Researcher: The target is a DUF4365 domain-containing protein from Bacteroidota: MSKRNLNKHLIGLTGEYFVAGMMSLNGWVASLTLKNYPDVDIFGLNPETGINVNIQVKTIRNGKSYPIGLTHATIDKAKDKITCPYVFVHIDKNNDVRYFIISRKELINVIKTSDKDYLNKPRKKPVKQTNPVGIPLRYLEPYEDKWNNIWKK

The starting minibinder is: MKKKLFNSKNPKFARLIKMFNYLKNLVIELAKKKGVDLTKLFKILAEIEALISKMYKKGMSDKDFEKIMSKLEAFAKEFLKLLSKLEKK

A model of the two together, with the target as the first chain:
């Protein structure tokens, strides 16, 4: 494992702990999943309602786009890949942290919209359909600090 | 880390304790890495622990809450600074 891969793991874990901390400030229970648990990073509980939810956390540092594990060819599988609400964490060059909280249903729509916009840009070469899809940060801006979205389906 | 919304139905003090415990876990993860000077982080943690201990006995004012939140922000910034140094190694 390279030094870069070890640091990416620690950056991801940092995002998860930051999200758990922010959930605690909102009065919610957060429990981090065991390592290698697929597709869920946090189990959330709202003690007022008794509702629990699976949560996925995606963290980037100084980047402008989030990888989501889909390609342009597999966009129609977004509903199978995205199974829970997401918290996106952005750490900028000044170590300022921003959070974007989006429900499953809204995230699926954002993924499809951002991909459609990307594919519609004029280009000299066709986009290779096996290339990975990223969600540009600008598509997540409406969801900044919307912590109550974590309970929406 | 921004100052953010409180859910008014849960005690502020309990929320701070939970957040602090999550941040302490990050120190454990960072301590596993060689060549990281944790002195400043431990100093900030000790300051937060002292404030929490005092407030546990006599309760927490809004001013006390803001003071702890400021120190938690300082902790997060120092942690991210050290993490950035690891990325360059």

Where do they meet?

Modeller: The binder's first and third helices cover a largely hydrophobic helical surface, including target Leu10, Thr14, Tyr17, Phe18 and Leu25, with target Arg61 and Asp96 nearby. All structures and binding outcomes here are computed, not measured. Each trial mutates the best design so far, called the reference.

Researcher: What happens with Ile52→Leu, Leu80→Ala and Leu86→Trp?

Modeller: Binder Ile52 has no lasting target contact, Leu80 rests against target Phe18, Ile91 and Asn95, and Leu86 has a backbone hydrogen bond with target Asn7. Computed binding drops sharply, leaving no reliable pose. Alanine may leave a hydrophobic gap, though the three effects cannot be separated.

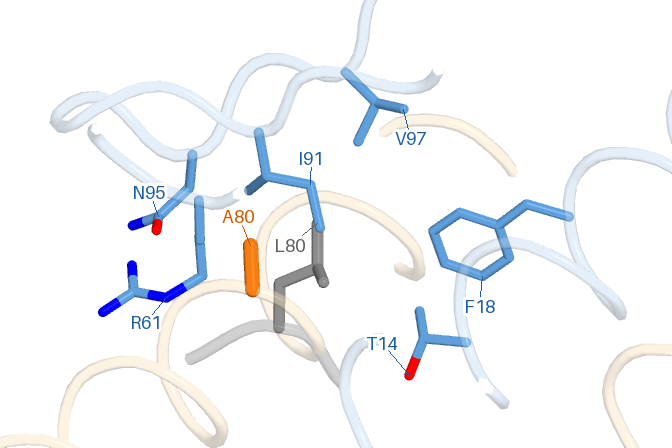
Leu80→Ala, with the old side chain gray, the new one orange, and target residues including Phe18, Ile91 and Asn95 blue. In every panel, a dashed line is a polar contact in that particular model; the description keeps to bonds found in a majority of the models.

Researcher: And Glu29→Asn with Glu87→Gln?

Modeller: Binder Glu29 touches target Leu13, while Glu87 touches target Ile11 and forms a salt bridge with Arg61. The modelled interaction gets weaker. Asn29 keeps its contact, but Gln87 shifts to target Asn7, so the lost charge pair is a plausible cause.

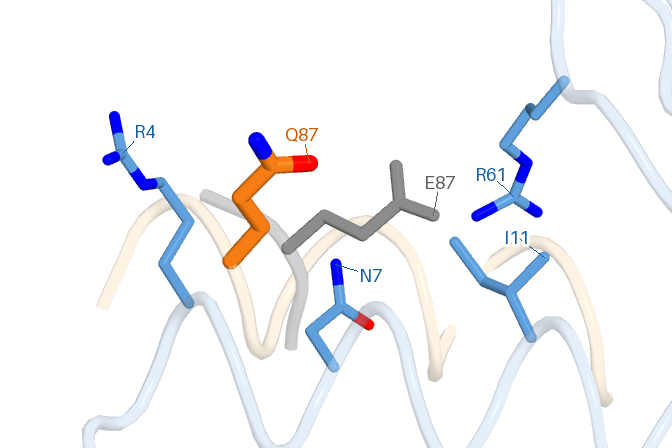
Glu87→Gln near target Asn7, Ile11 and Arg61.

Researcher: What about Leu80→Tyr alone?

Modeller: This is the third-helix leucine lying against target Phe18 and Ile91. Computed binding falls steeply, with no dependable pose. Tyrosine is probably too bulky or polar for that space.

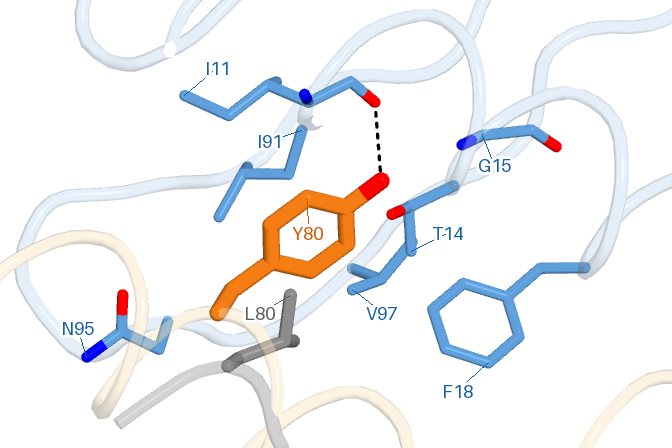
Leu80→Tyr beside target Phe18, Ile91 and Asn95.

Researcher: How do Tyr22→Val and Lys77→Ser fare?

Modeller: Binder Tyr22, in the first helix, contacts target Tyr17, Ala20, Gly21 and Leu32 and hydrogen-bonds to the Ala30 backbone. Binder Lys77 forms a salt bridge with target Asp96. The modelled interaction gets much weaker, and placement becomes uncertain. Losing the ring, the charge or both could explain it.

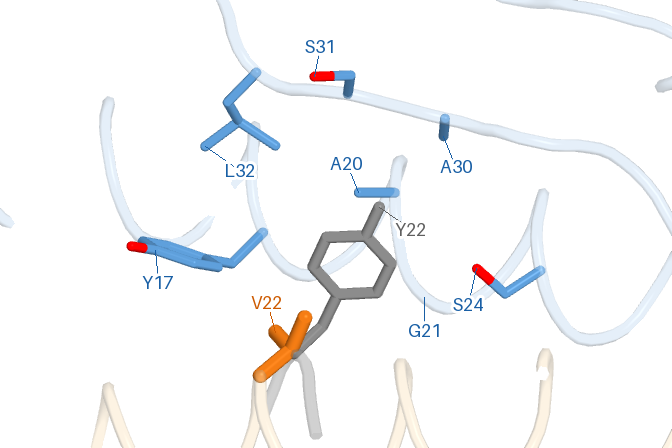
Tyr22→Val among target Tyr17, Ala20, Ala30 and Leu32.

Researcher: What about Lys18→His with Glu87→Arg?

Modeller: Binder Lys18 only grazes target Ser24, while Glu87 pairs with target Arg61. Computed binding goes far down, without a trustworthy pose. Repulsion between the two arginines is a reasonable guess, although His18 may contribute.

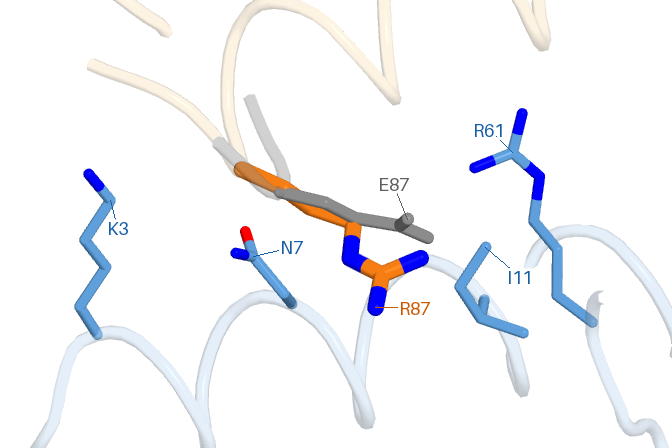
Glu87→Arg near target Asn7, Ile11 and Arg61.

Researcher: And Lys4→Glu?

Modeller: Binder Lys4 sits in a loop with no persistent target contact. The modelled interaction weakens. Glu4 makes no lasting contact either, so the contacts do not explain this.

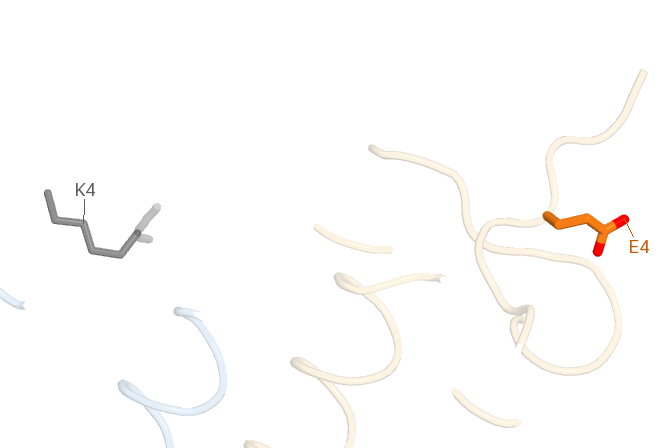
Lys4→Glu, with the old binder overlaid on the new pose and no target residue close enough to draw.

Researcher: What do Lys77→His and Leu86→Glu do?

Modeller: On the third helix, Lys77 pairs with target Asp96 and Leu86 has its backbone bond with target Asn7. There is a large fall in computed binding, and no clear pose emerges. Mostly neutral histidine may forfeit the salt bridge, and glutamate may suit its surroundings poorly.

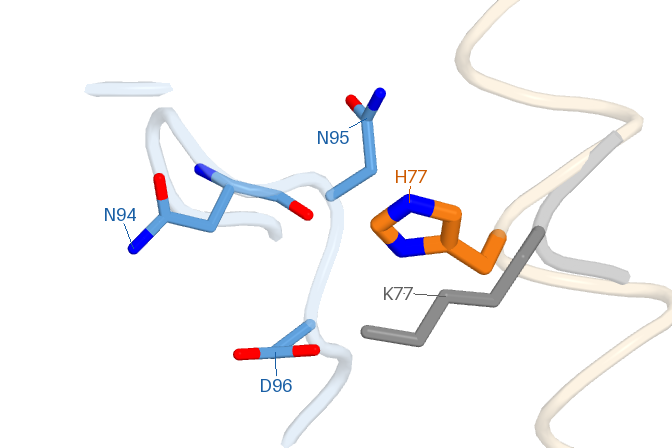
Lys77→His beside target Asn94, Asn95 and Asp96.

Researcher: How about Asn25→Glu with Ala76→Lys?

Modeller: Binder Asn25 lies against target Tyr17, and Ala76 against target Phe18. Computed binding goes up, making this the reference. Both contacts persist, and Lys76 adds a hydrogen bond to target Tyr99. Lysine's long stem and polar tip may suit this spot, but Glu25 could share the credit.

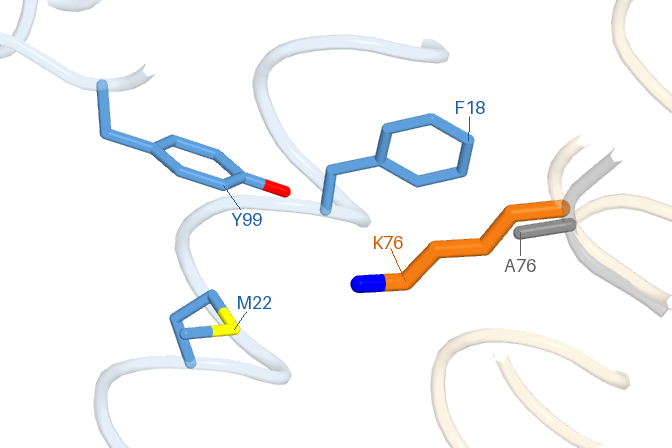
Ala76→Lys near target Phe18, Met22 and Tyr99.

Researcher: What happens with Tyr22→Phe?

Modeller: Binder Tyr22 now touches target Tyr17, Ala20 and Gly21 and bonds to the Ala30 backbone. The modelled interaction gets stronger, and Phe22 joins the reference. The hydrogen bond goes, but the ring adds packing against target Ala30 and Leu32, while binder Glu87 gains packing against target Arg61. Without its hydroxyl, the ring seemingly fits more snugly.

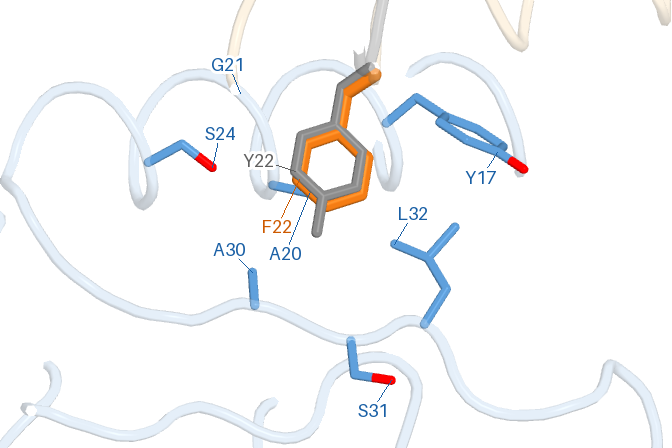
Tyr22→Phe among target Tyr17, Ala20, Ala30 and Leu32.

Researcher: And Leu23→Ile?

Modeller: Binder Leu23 meets target Phe18 from the first helix. Computed binding goes down. Ile23 touches the same residue, so the contacts offer no explanation, though branching near the backbone may fit the helix less well.

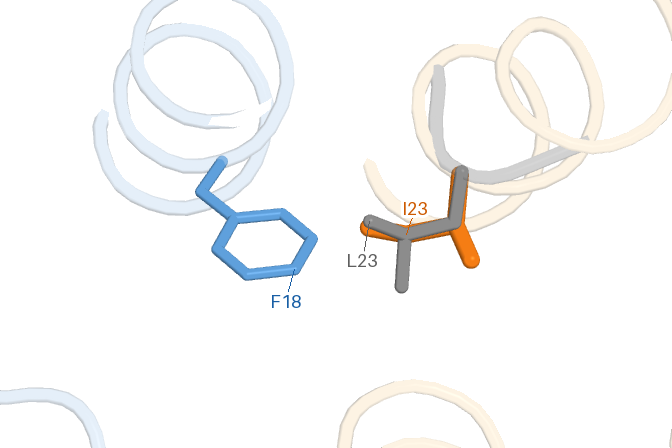
Leu23→Ile beside target Phe18.

Researcher: What about Phe22→Ile, Leu23→Val and Leu80→Trp?

Modeller: Binder Phe22 sits by target Tyr17 and Leu32, and both binder leucines touch target Phe18. The modelled interaction becomes far weaker, with no credible pose. Smaller branched residues may underfill the first two sites while tryptophan crowds the third.

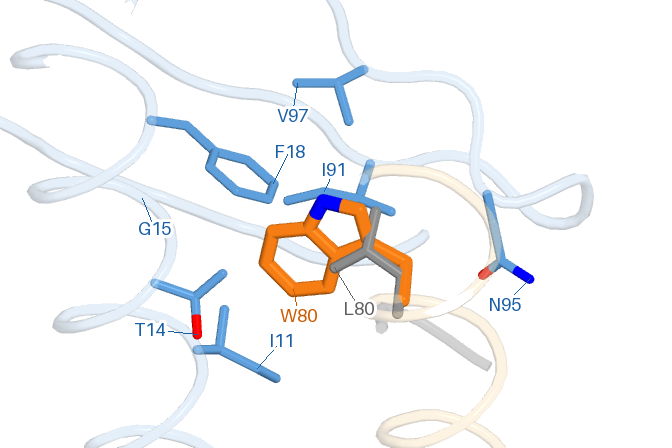
Leu80→Trp beside target Phe18, Ile91 and Asn95.

Researcher: How do Met69→Arg and Lys76→Thr fare?

Modeller: Binder Met69 covers target Leu25, and Lys76 engages target Phe18 and Tyr99. Computed binding declines. Arg69 only brushes its partner, and Thr76 retains target Phe18 but loses the hydrogen bond. Packing also lapses between binder Phe22 and target Gly21, and binder Glu87 and target Arg61. Either mutation could be responsible.

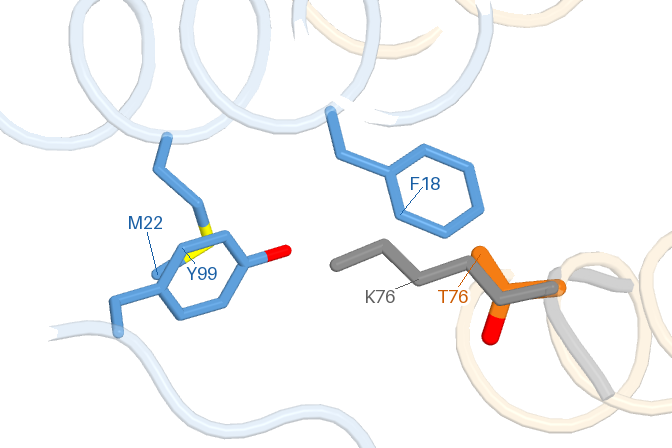
Lys76→Thr near target Phe18, Met22 and Tyr99.

Researcher: And Lys76→Leu alone?

Modeller: Again the lysine touches target Phe18 and bonds to Tyr99. The modelled interaction weakens greatly, and no pose is convincing. The missing hydrogen bond is unlikely to be the whole reason, since designs with alanine or threonine here still dock. Leucine's forked bulk may also clash.

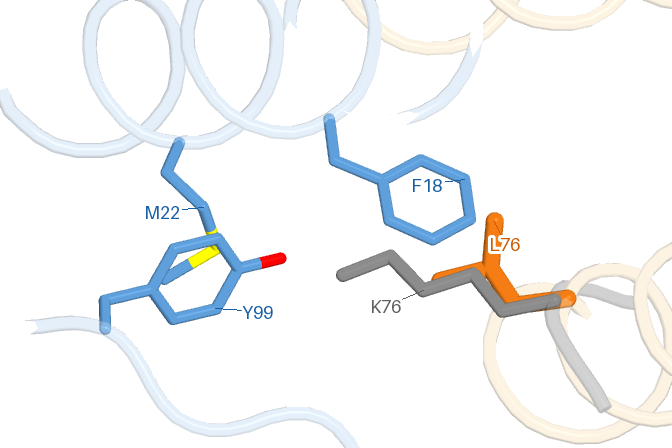
Lys76→Leu near target Phe18, Met22 and Tyr99.

Researcher: What do Met19→Phe, Leu26→Gln and Glu29→Trp do?

Modeller: Along the first helix, Met19 touches target Gly21 and Leu25, Leu26 touches target Thr14, Tyr17 and Phe18, and Glu29 touches target Leu13. Computed binding plunges, leaving the pose unresolved. Burying polar glutamine could be costly, as could accommodating two new rings.

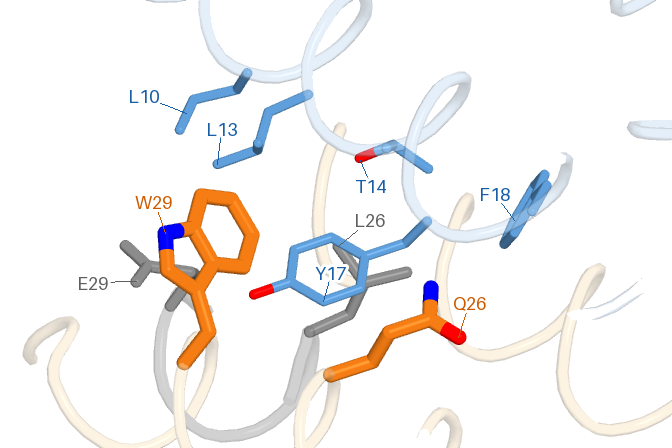
Leu26→Gln and Glu29→Trp along target Leu13, Thr14, Tyr17 and Phe18.

Researcher: How about Leu23→Phe with Ser84→Glu?

Modeller: Binder Leu23 contacts target Phe18, and Ser84 hydrogen-bonds to target Arg61. The modelled interaction strengthens, so both mutations enter the reference. Phe23 still meets target Phe18, while Glu84 only skims target Arg61 and Asn95. Binder Arg15 and Lys89 gain contacts with target Asn26 and Lys3 respectively, and Phe22 loses target Gly21. Ring-to-ring packing or attraction between glutamate and arginine may help, but neither is isolated.

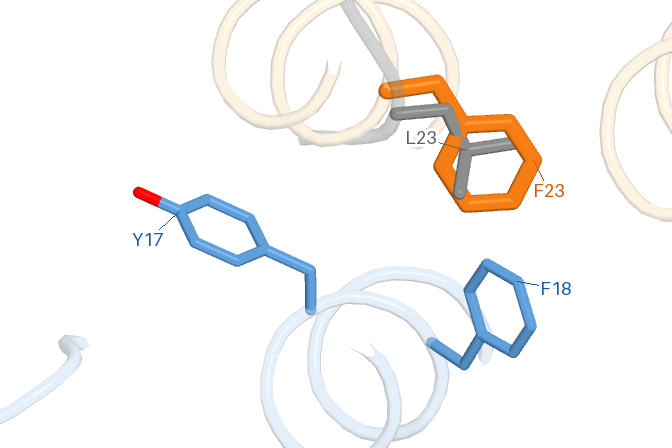
Leu23→Phe beside target Tyr17 and Phe18.

Researcher: And Lys33→Val, Leu86→Trp and Lys89→Gln?

Modeller: Binder Lys33, in a loop, touches target Leu6 and Leu10. Binder Leu86 now just grazes target Lys3, Asn7 and Leu10, and the terminal Lys89 has a backbone bond with target Lys3. Computed binding rises, and all three are kept. Trp86 lies against target Lys3, Leu6, Asn7 and Leu10, adding a backbone bond with Lys3. Val33 retains target Leu10, and Gln89 keeps its bond. The broad ring plausibly covers this patch better, which suggests that the first trial's loss owes more to tryptophan's companions there.

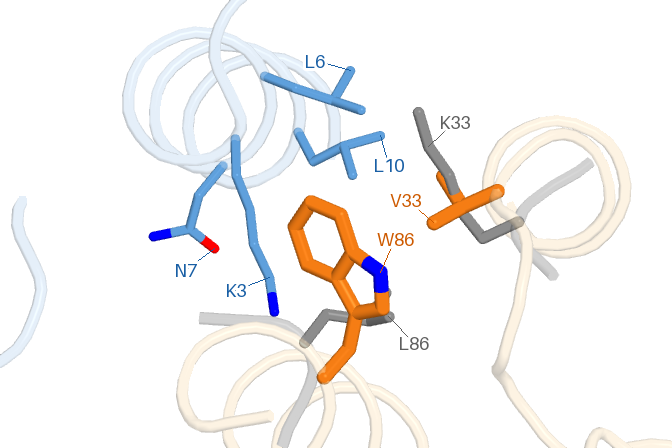
Leu86→Trp and Lys33→Val around target Lys3, Leu6, Asn7 and Leu10.

Researcher: Which design is best overall?

Modeller: This last one, with computed binding far above the start and a confidently predicted interface. It carries Tyr22→Phe, Leu23→Phe, Asn25→Glu, Lys33→Val, Ala76→Lys, Ser84→Glu, Leu86→Trp and Lys89→Gln.

Its sequence is: MKKKLFNSKNPKFARLIKMFNFFKELVIELAKVKGVDLTKLFKILAEIEALISKMYKKGMSDKDFEKIMSKLEAFKKEFLKLLEKWEKQ

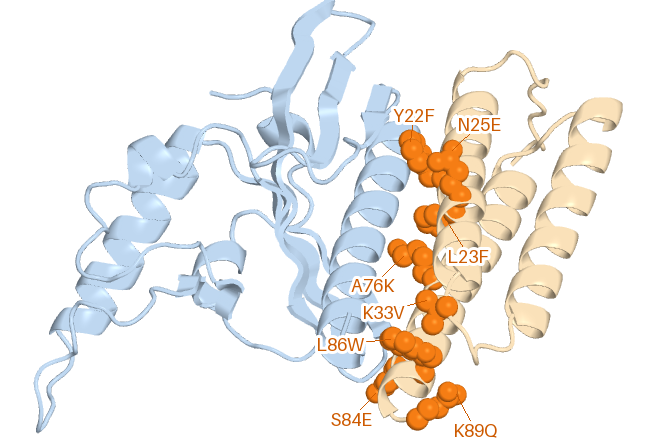
The final complex, with the target pale blue, the binder pale orange and side chains that differ from the start as orange spheres.

Researcher: What does this target want from a binder?

Modeller: The predictions favor closely fitted hydrophobic side chains at the centre: binder Phe22 by target Tyr17 and Leu32, and binder Phe23, Leu26 and Leu80 around target Phe18. Binder Met19 and Met69 cover target Leu25 at one end, and Trp86 covers target Leu6 and Leu10 at the other. Around these, they favor binder Lys76 reaching target Tyr99, Lys77 paired with target Asp96, and glutamates at 84 and 87 near target Arg61.

Single mutations support Phe22, Lys76 and Leu80, while the other preferences rest on combined changes. The predictions argue against isoleucine at 23, leucine at 76, tyrosine at 80 and, for unclear reasons, glutamate at 4. More tentatively, they discourage removing the ring at 22, making 26 polar, shrinking or enlarging 80, and giving up the charges at 77 and 87.